The target is an archaeal cytoplasmic protein, possibly a single domain of it.

Target sequence: MFEKIAEKFKKKSNFPDDADGNVLRGLVDRGVDLSRPCVVEFFITIPNESKGKELLKILEENNFKDCRLYHNVPDEHYDFEDSWDIIYTKKFVITYDEIVNIQNKLDELSKPFDSHIDGWGTFGPKQD

Starting minibinder sequence: MSLYEKLKEYVEKIKDIAEKVKKAKEEGNEEELSKARRLQRFLAKEIKKEGLGSALKSFLKKVAKEFGLDLDDPIIYFIFDFFQ

This is the structural model for those sequences.
């Protein structure tokens, strides 16, 4: 019994000690069920609209479906810096390796456009 | 603005974003959910830029009930995970 419990905690603590592993550990610690498909968003920071439109075409050609270009303009309530992002959205069963693999592929495709991967996030499994 | 007042402002924005996410999920409104995620990301980047992540996390734990926030809600914690 104790060996089974210790093994379970050991597997939980086996996430790598990096930014992605810390996010995954936090999700599990808060009760998010990573065995279910989650809607995950990956963020790409882009210098301007022109580069964003070029990158969107490249991402679609490389089978990254559901990419959207956003112009983030501050308003009265949220006075953040004017900026441009592409958000790639995918529903899948999250693993550390897939999160890293997706980020690496997105970053590789982004570099020619002076753009870069800038994190990821999820609100967990879709309700329903 | 004092550190305390700045931290209070961030907690109010976290609460606002959490409410938007909850409503968007209940309504199945994917566009509003995506907007709320983008706002959360921008807030997280601002907090990281100012070096206030640890201070805000500690402050939030102290005041969560006062502001009506559920610290077991993954939405509240997601902003901190961008800081790692």
């Amino acid at each position: 019994m104790f060996e089974k419990i210790a093994e379970k905690f050991k597997k939980k603590s086996n996430f790598p000690d990096d930014a992605d592993g810390n996010v995954l550990r936090g999700l599990v610690d808060r009760g998010v069920d990573l065995s279910r498909p989650c809607v995950v968003e990956f963020f790409i920071t882009i210098p301007n609209e022109s580069k964003g439109k070029e990158l969107l075409k490249i991402l679609e050609e490389n089978n990254f479906k559901d990419c959207r270009l956003y112009h983030n303009v501050p308003d009265e309530h949220y006075d953040f810096e004017d900026s441009w992002d592409i958000i790639y959205t995918k529903k899948f069963v999250i693993t550390y390796d897939e999160i890293v693999n997706i980020q690496n592929k997105l970053d590789e495709l982004s570099k020619p456009f002076d753009s870069h991967i800038d994190g990821w996030g999820t609100f967990g499994p879709k309700q329903d | 603005m004092s550190l305390y007042e700045k931290l209070k402002e961030y907690v109010e924005k976290i609460k606002d974003i959490a409410e938007k996410v909850k409503k968007a999920k209940e309504e199945g409104n994917e566009e509003e959910l995506s907007k709320a995620r983008r706002l959360q990301r921008f807030l997280a980047k601002e907090i990281k830029k100012e070096g206030l992540g640890s201070a805000l996390k500690s402050f939030l734990k102290k005041v969560a009930k006062e502001f009506g926030l559920d610290l077991d809600d993954p939405i509240i914690y997601f902003i901190f995970d961008f800081f790692q």

All structures and binding effects described here are inferred by computation, and none has been measured.

## Mutant 1: Q84F

The binder's last residue, Gln84, rests against Asn22 of the target. Q84F is likely neutral for binding relative to the parent sequence, the best design so far. The ring only grazes target Ala19, Asp118 and Gly119, so it probably buries too little surface to help.

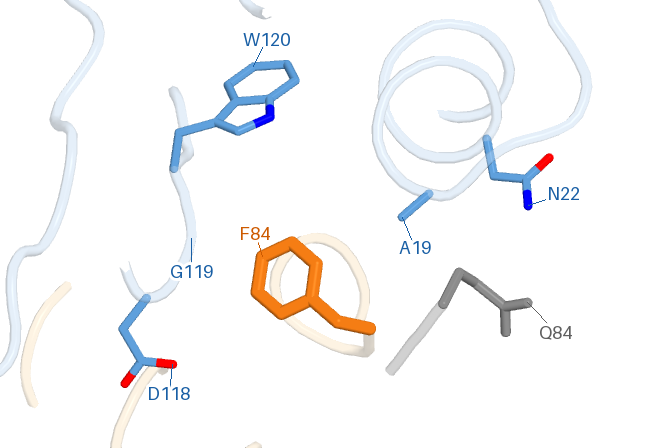
Q84F near target Ala19, Asn22 and Asp118, with the old side chain gray, the new one orange and the target's residues blue. Only one of the repeated predictions is pictured each time, with dashes for its possible hydrogen bonds; a bond that most other predictions lack is treated as absent in the text.

## Mutant 2: R37E

Arg37, on binder helix 2, lies against target Phe43, Thr122 and Phe123 and forms a salt bridge with Glu41. With R37E, the binder's predicted grip loosens greatly. No reliable pose emerges. A shorter, acidic side chain would plausibly cover less of the aromatic surface and repel Glu41.

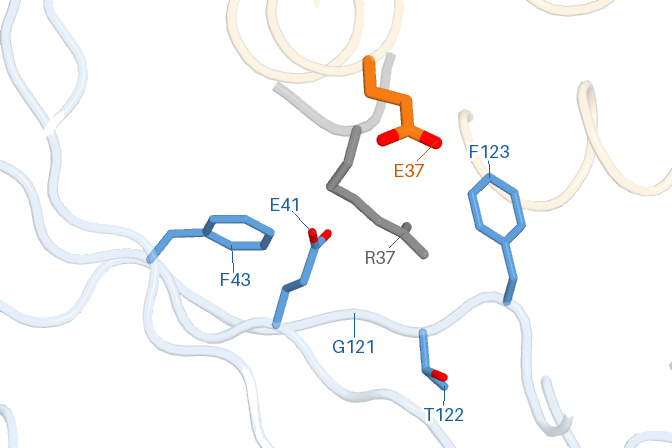
R37E with target Glu41, Phe43, Thr122 and Phe123.

## Mutant 3: L33A, R38E, I75V

Binder Leu33 (helix 2) and Ile75 (helix 4) both touch target Phe123, while binder Arg38 lies on target Tyr70 and Ile87. This variant is predicted to bind far worse, and its placement becomes uncertain. Trimming the hydrophobic side chains could matter, as could bringing another acid toward an acidic surface, but the effects cannot be separated.

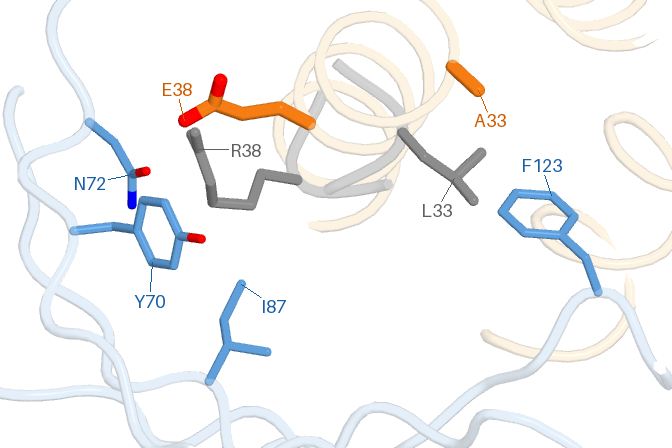
R38E and L33A with target Tyr70, Asn72, Ile87 and Phe123.

## Mutant 4: L39Y, F78Q, F82Y

Leu39 on binder helix 2 touches target Tyr78. Phe78 on helix 4 meets target Thr122, and Phe82 in the binder's tail meets target Phe43 and Trp120. Together, the mutations are likely beneficial, and this becomes the parent sequence.

The pose shifts. Tyr39 spreads across the target's Tyr78–Phe80 loop and hydrogen-bonds to Asp79. Gln78 bonds to the backbone of target Thr122 and leans on Phe123, while Tyr82 keeps the Trp120 contact. The new hydrogen bonds may explain the gain, though this mutant alone cannot apportion credit.

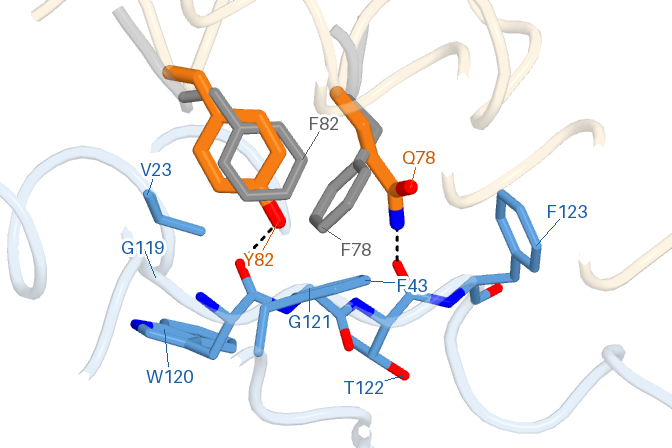
F82Y and F78Q with target Phe43, Trp120, Thr122 and Phe123.

## Mutant 5: S34T

In the shifted pose, Ser34 on binder helix 2 sits against target Tyr70 and hydrogen-bonds to it. S34T weakens the modelled grip sharply. Threonine still touches the tyrosine but loses the bond, and binder Glu32 lets go of target Tyr78. The extra methyl group may keep the hydroxyl from orienting properly in a tight space.

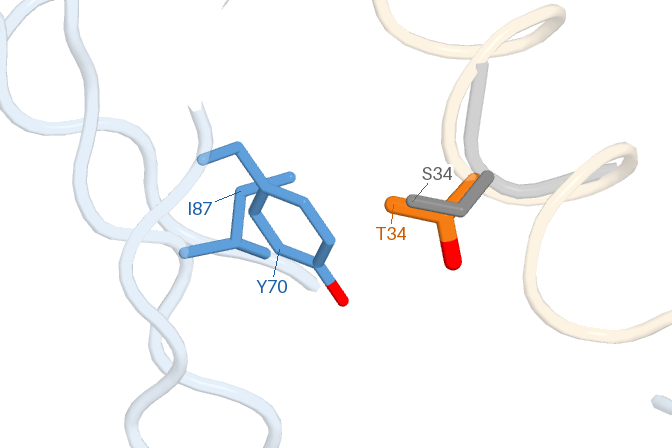
S34T with target Tyr70 and Ile87.

## Mutant 6: K35I, R41N, I75V

On binder helix 2, Lys35 pairs with target Asp75 and lies along Tyr78 and Phe80. Its neighbor Arg41 touches target Phe43 and Gly119 and holds Asp118 by both side chain and backbone. Binder Ile75 touches target Phe123. For this variant, computed binding is far worse.

Ile35 finds no lasting partner, Asn41 retains only Phe43, and Val75 still reaches Phe123. The lost salt bridges are the likeliest cause, although no mutation is isolated.

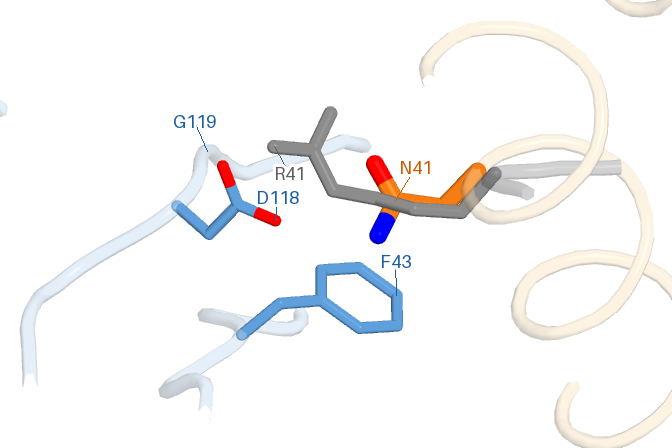
R41N with target Phe43, Asp118 and Gly119.

## Mutant 7: K20L, Y77E, Q84H

Lys20 on binder helix 1 rests on target His77 and Tyr78, and Tyr77 on helix 4 rests on target Leu27 and Arg30. Binder Gln84 now has no persistent contact. The combination is likely very detrimental to binding. Without a dependable pose, there are no contacts to show which mutation is responsible.

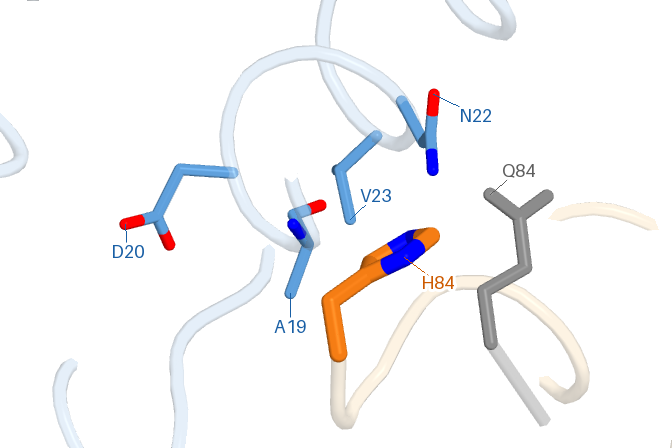
Q84H, overlaid on the parent's pose, near target Ala19, Asp20, Asn22 and Val23.

## Mutant 8: Q84L

Here the binder's unengaged Gln84 is changed alone. Q84L leaves the predicted grip about as it was. Leucine finds no stable partner either. Together with Q84F, this suggests that a hydrophobic group has little to gain at the very end of the chain.

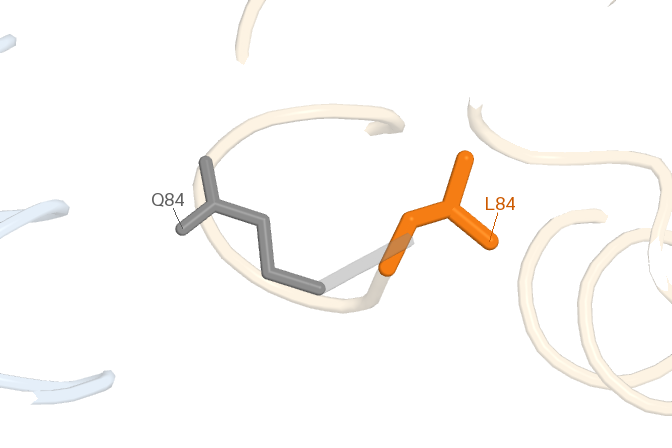
Q84L, with the old binder overlaid on the new pose and no target residue near enough to draw.

## Mutant 9: K45E

Lys45 on binder helix 2 forms a salt bridge with target Asp118. The K45E variant is expected to bind worse. Glutamate makes no sustained contact, and the bonds from binder Lys13 and Tyr39 to target Asp79 also disappear. Replacing attraction to Asp118 with repulsion probably unsettles the helix's seating.

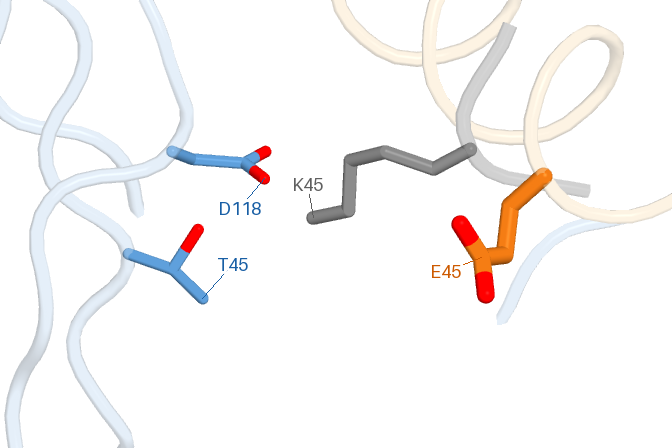
K45E with target Thr45 and Asp118.

## Mutant 10: F83K

Phe83, in the binder's tail, has no consistent contact with the target. F83K is likely beneficial for binding and joins the parent sequence.

Lys83 runs along target Ala19, Val23 and Trp120, forms a salt bridge with Asp20 and hydrogen-bonds to Gln103. Its backbone also pairs with that of Trp120. Lysine seems suited to this site because its hydrocarbon stem can lie on nonpolar walls while its amine reaches polar partners that phenylalanine could not satisfy.

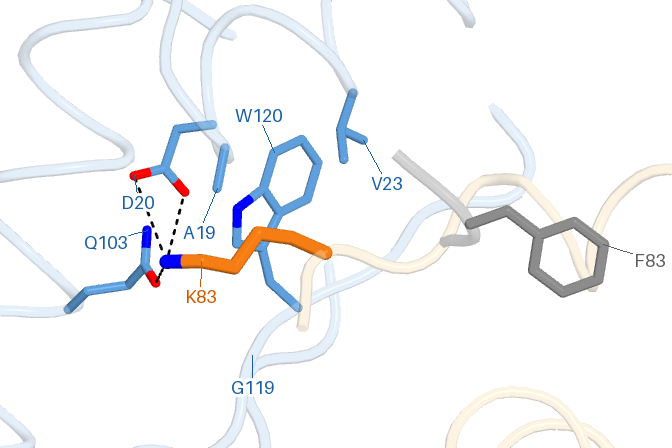
F83K, with the old binder overlaid on the new pose, among target Ala19, Asp20, Val23, Gln103 and Trp120.

## Mutant 11: K13Y, K20R, F42Q

On binder helix 1, Lys13 brushes target Asp79 and Lys20 lies on His77 and Tyr78. Phe42, on helix 2, sits against target Phe80 and Glu81. These mutations greatly loosen the predicted grip, leaving no trustworthy pose. All of them face the same target loop, so losing aromatic packing or a positive charge there could be the cause.

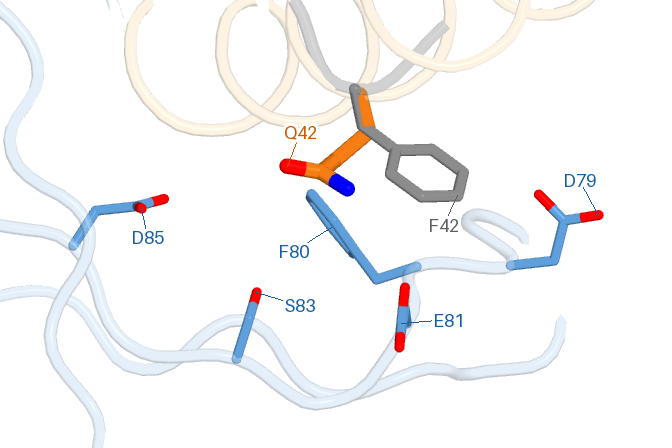
F42Q, overlaid on the parent's pose, with target Asp79, Phe80 and Glu81.

## Mutant 12: Y82I

Tyr82 in the binder's tail now contacts target Phe43 and Gly121. With Y82I, the interface is predicted to bind about equally well, and tyrosine stays. Isoleucine keeps the Phe43 contact, which suggests that hydrophobic bulk suffices here without a ring or hydroxyl.

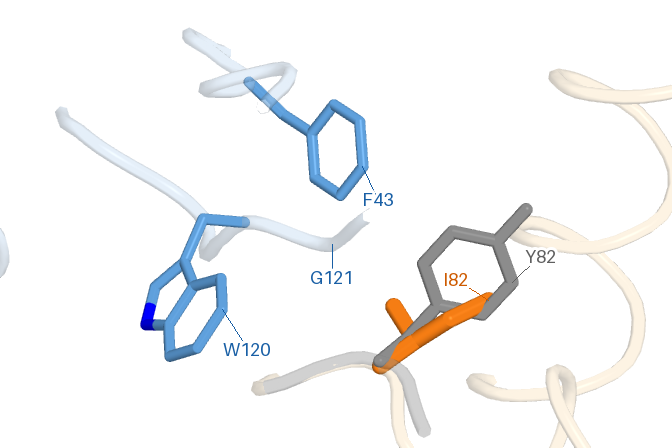
Y82I with target Phe43, Trp120 and Gly121.

## Mutant 13: I17F, K25E, K35Q

On binder helix 1, Ile17 touches target Tyr78 and Lys25 skims Gln127. Binder Lys35 still pairs with target Asp75 beside Tyr78 and Phe80. This set is likely detrimental to binding.

Phe17 only just reaches Tyr78, and Glu25 has no steady partner. Gln35 keeps the aromatic contacts but loses the salt bridge. That lost charge may contribute, although the helix 1 mutations could too.

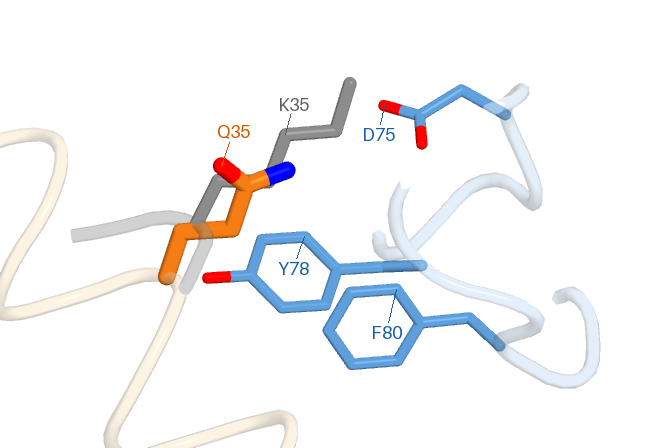
K35Q with target Asp75, Tyr78 and Phe80.

## Mutant 14: Y39L

Binder Tyr39 covers target Tyr78, Asp79 and Phe80 and hydrogen-bonds to Asp79. Restoring the original leucine slackens the modelled grip. Leu39 touches both rings but misses Asp79, and binder Lys35 loses its bridge to target Asp75. This isolates one mutation from mutant 4 and supports tyrosine, probably for its reach and hydroxyl.

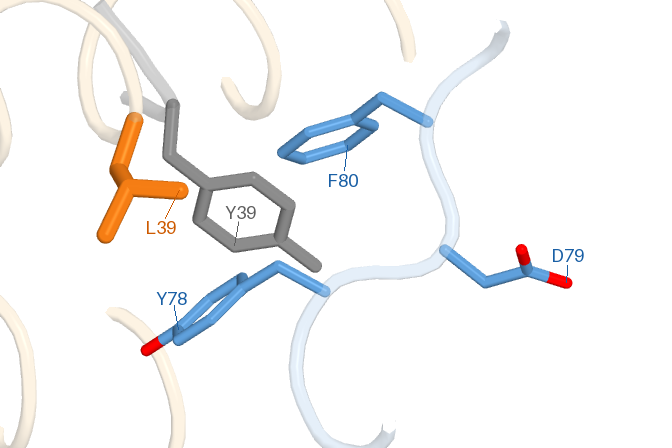
Y39L with target Tyr78, Asp79 and Phe80.

## Mutant 15: Y77M

Tyr77 on binder helix 4 leans against target Arg30. The Y77M variant is predicted to bind better and becomes the parent sequence. Methionine makes only glancing contact with Arg30, and nothing new appears elsewhere, so the contacts do not explain the gain.

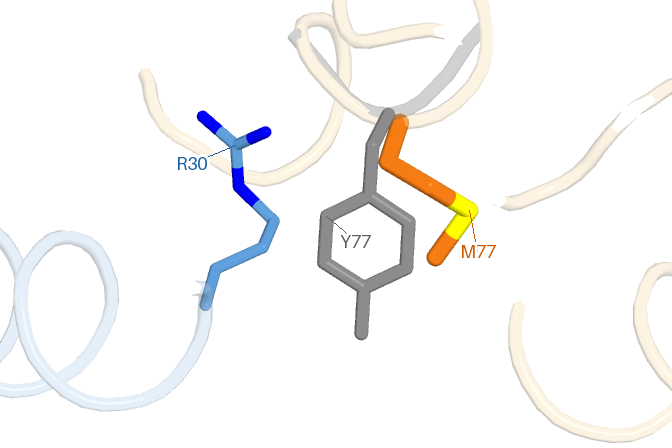
Y77M with target Arg30.

## Mutant 16: R38Y

Arg38 on binder helix 2 lies among target Tyr70, Phe80 and Ile87 and hydrogen-bonds to Asn72. R38Y is likely very detrimental to binding, so arginine stays.

Tyr38 touches target Asn72 and Phe80 and bonds to Ser83, but gives up Tyr70, Ile87 and the bond to Asn72. Binder Lys13 and Glu32 also lose their hold on the target loop. A rigid ring probably cannot follow the path of the flexible, charged arginine.

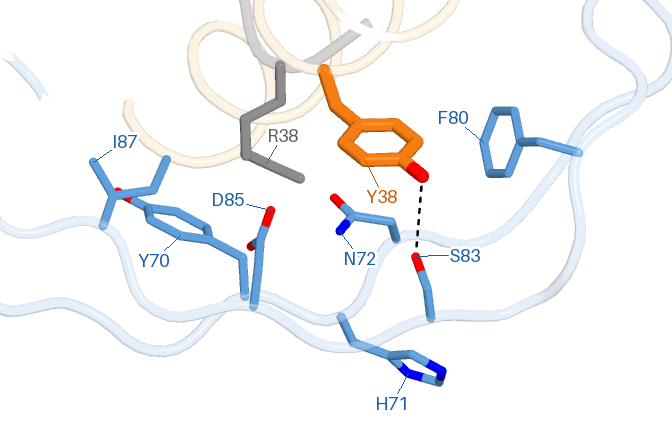
R38Y with target Tyr70, Asn72, Phe80, Ser83 and Ile87.

## What the target wants

The best design overall is mutant 15, carrying L39Y, Y77M, F78Q, F82Y and F83K. It is predicted to bind far better than the starting design, with a confidently modelled interface.

Final sequence: MSLYEKLKEYVEKIKDIAEKVKKAKEEGNEEELSKARRYQRFLAKEIKKEGLGSALKSFLKKVAKEFGLDLDDPIIMQIFDYKQ

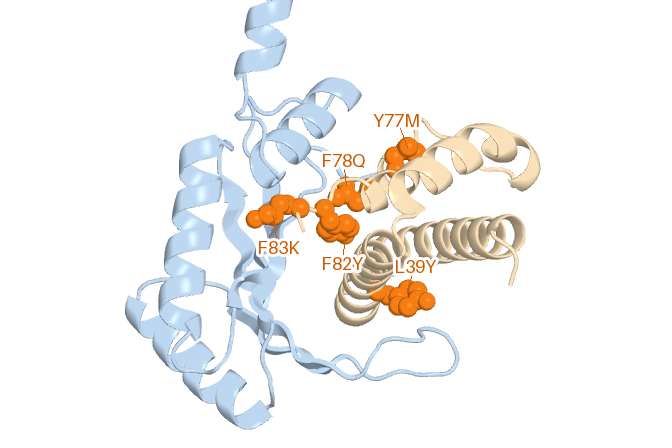
The final complex, with the target pale blue, the binder pale orange and the side chains that differ from the start as orange spheres.

The predictions favor a basic helix 2 whose long side chains lie across the target's aromatic residues and can reach its acids. Single mutations support binder Arg37 at target Phe123, Arg38 among Tyr70, Asn72 and Phe80, and Lys45 at Asp118. Binder Lys35 (to target Asp75), Arg41 (to Asp85 and Asp118) and Phe42 (to Phe80) also look worth keeping, though they were only changed in combinations. The same helix does best with a small hydroxyl side chain at 34, for target Tyr70, and with tyrosine at 39, for target Asp79.

Toward the binder's C terminus, the models favor lysine at 83, between target Asp20, Gln103 and Trp120, and a bulky hydrophobic residue at 82 against target Phe43. Methionine is preferred to tyrosine at 77 for unclear reasons. Binder Gln78 bonds to the target's backbone but was never tested alone, and position 84 appears tolerant.

The changes to avoid, by these predictions, are acids at binder positions 37 and 45, branching at 34, a ring in place of Arg38, and trading Tyr39 for a shorter, purely nonpolar side chain.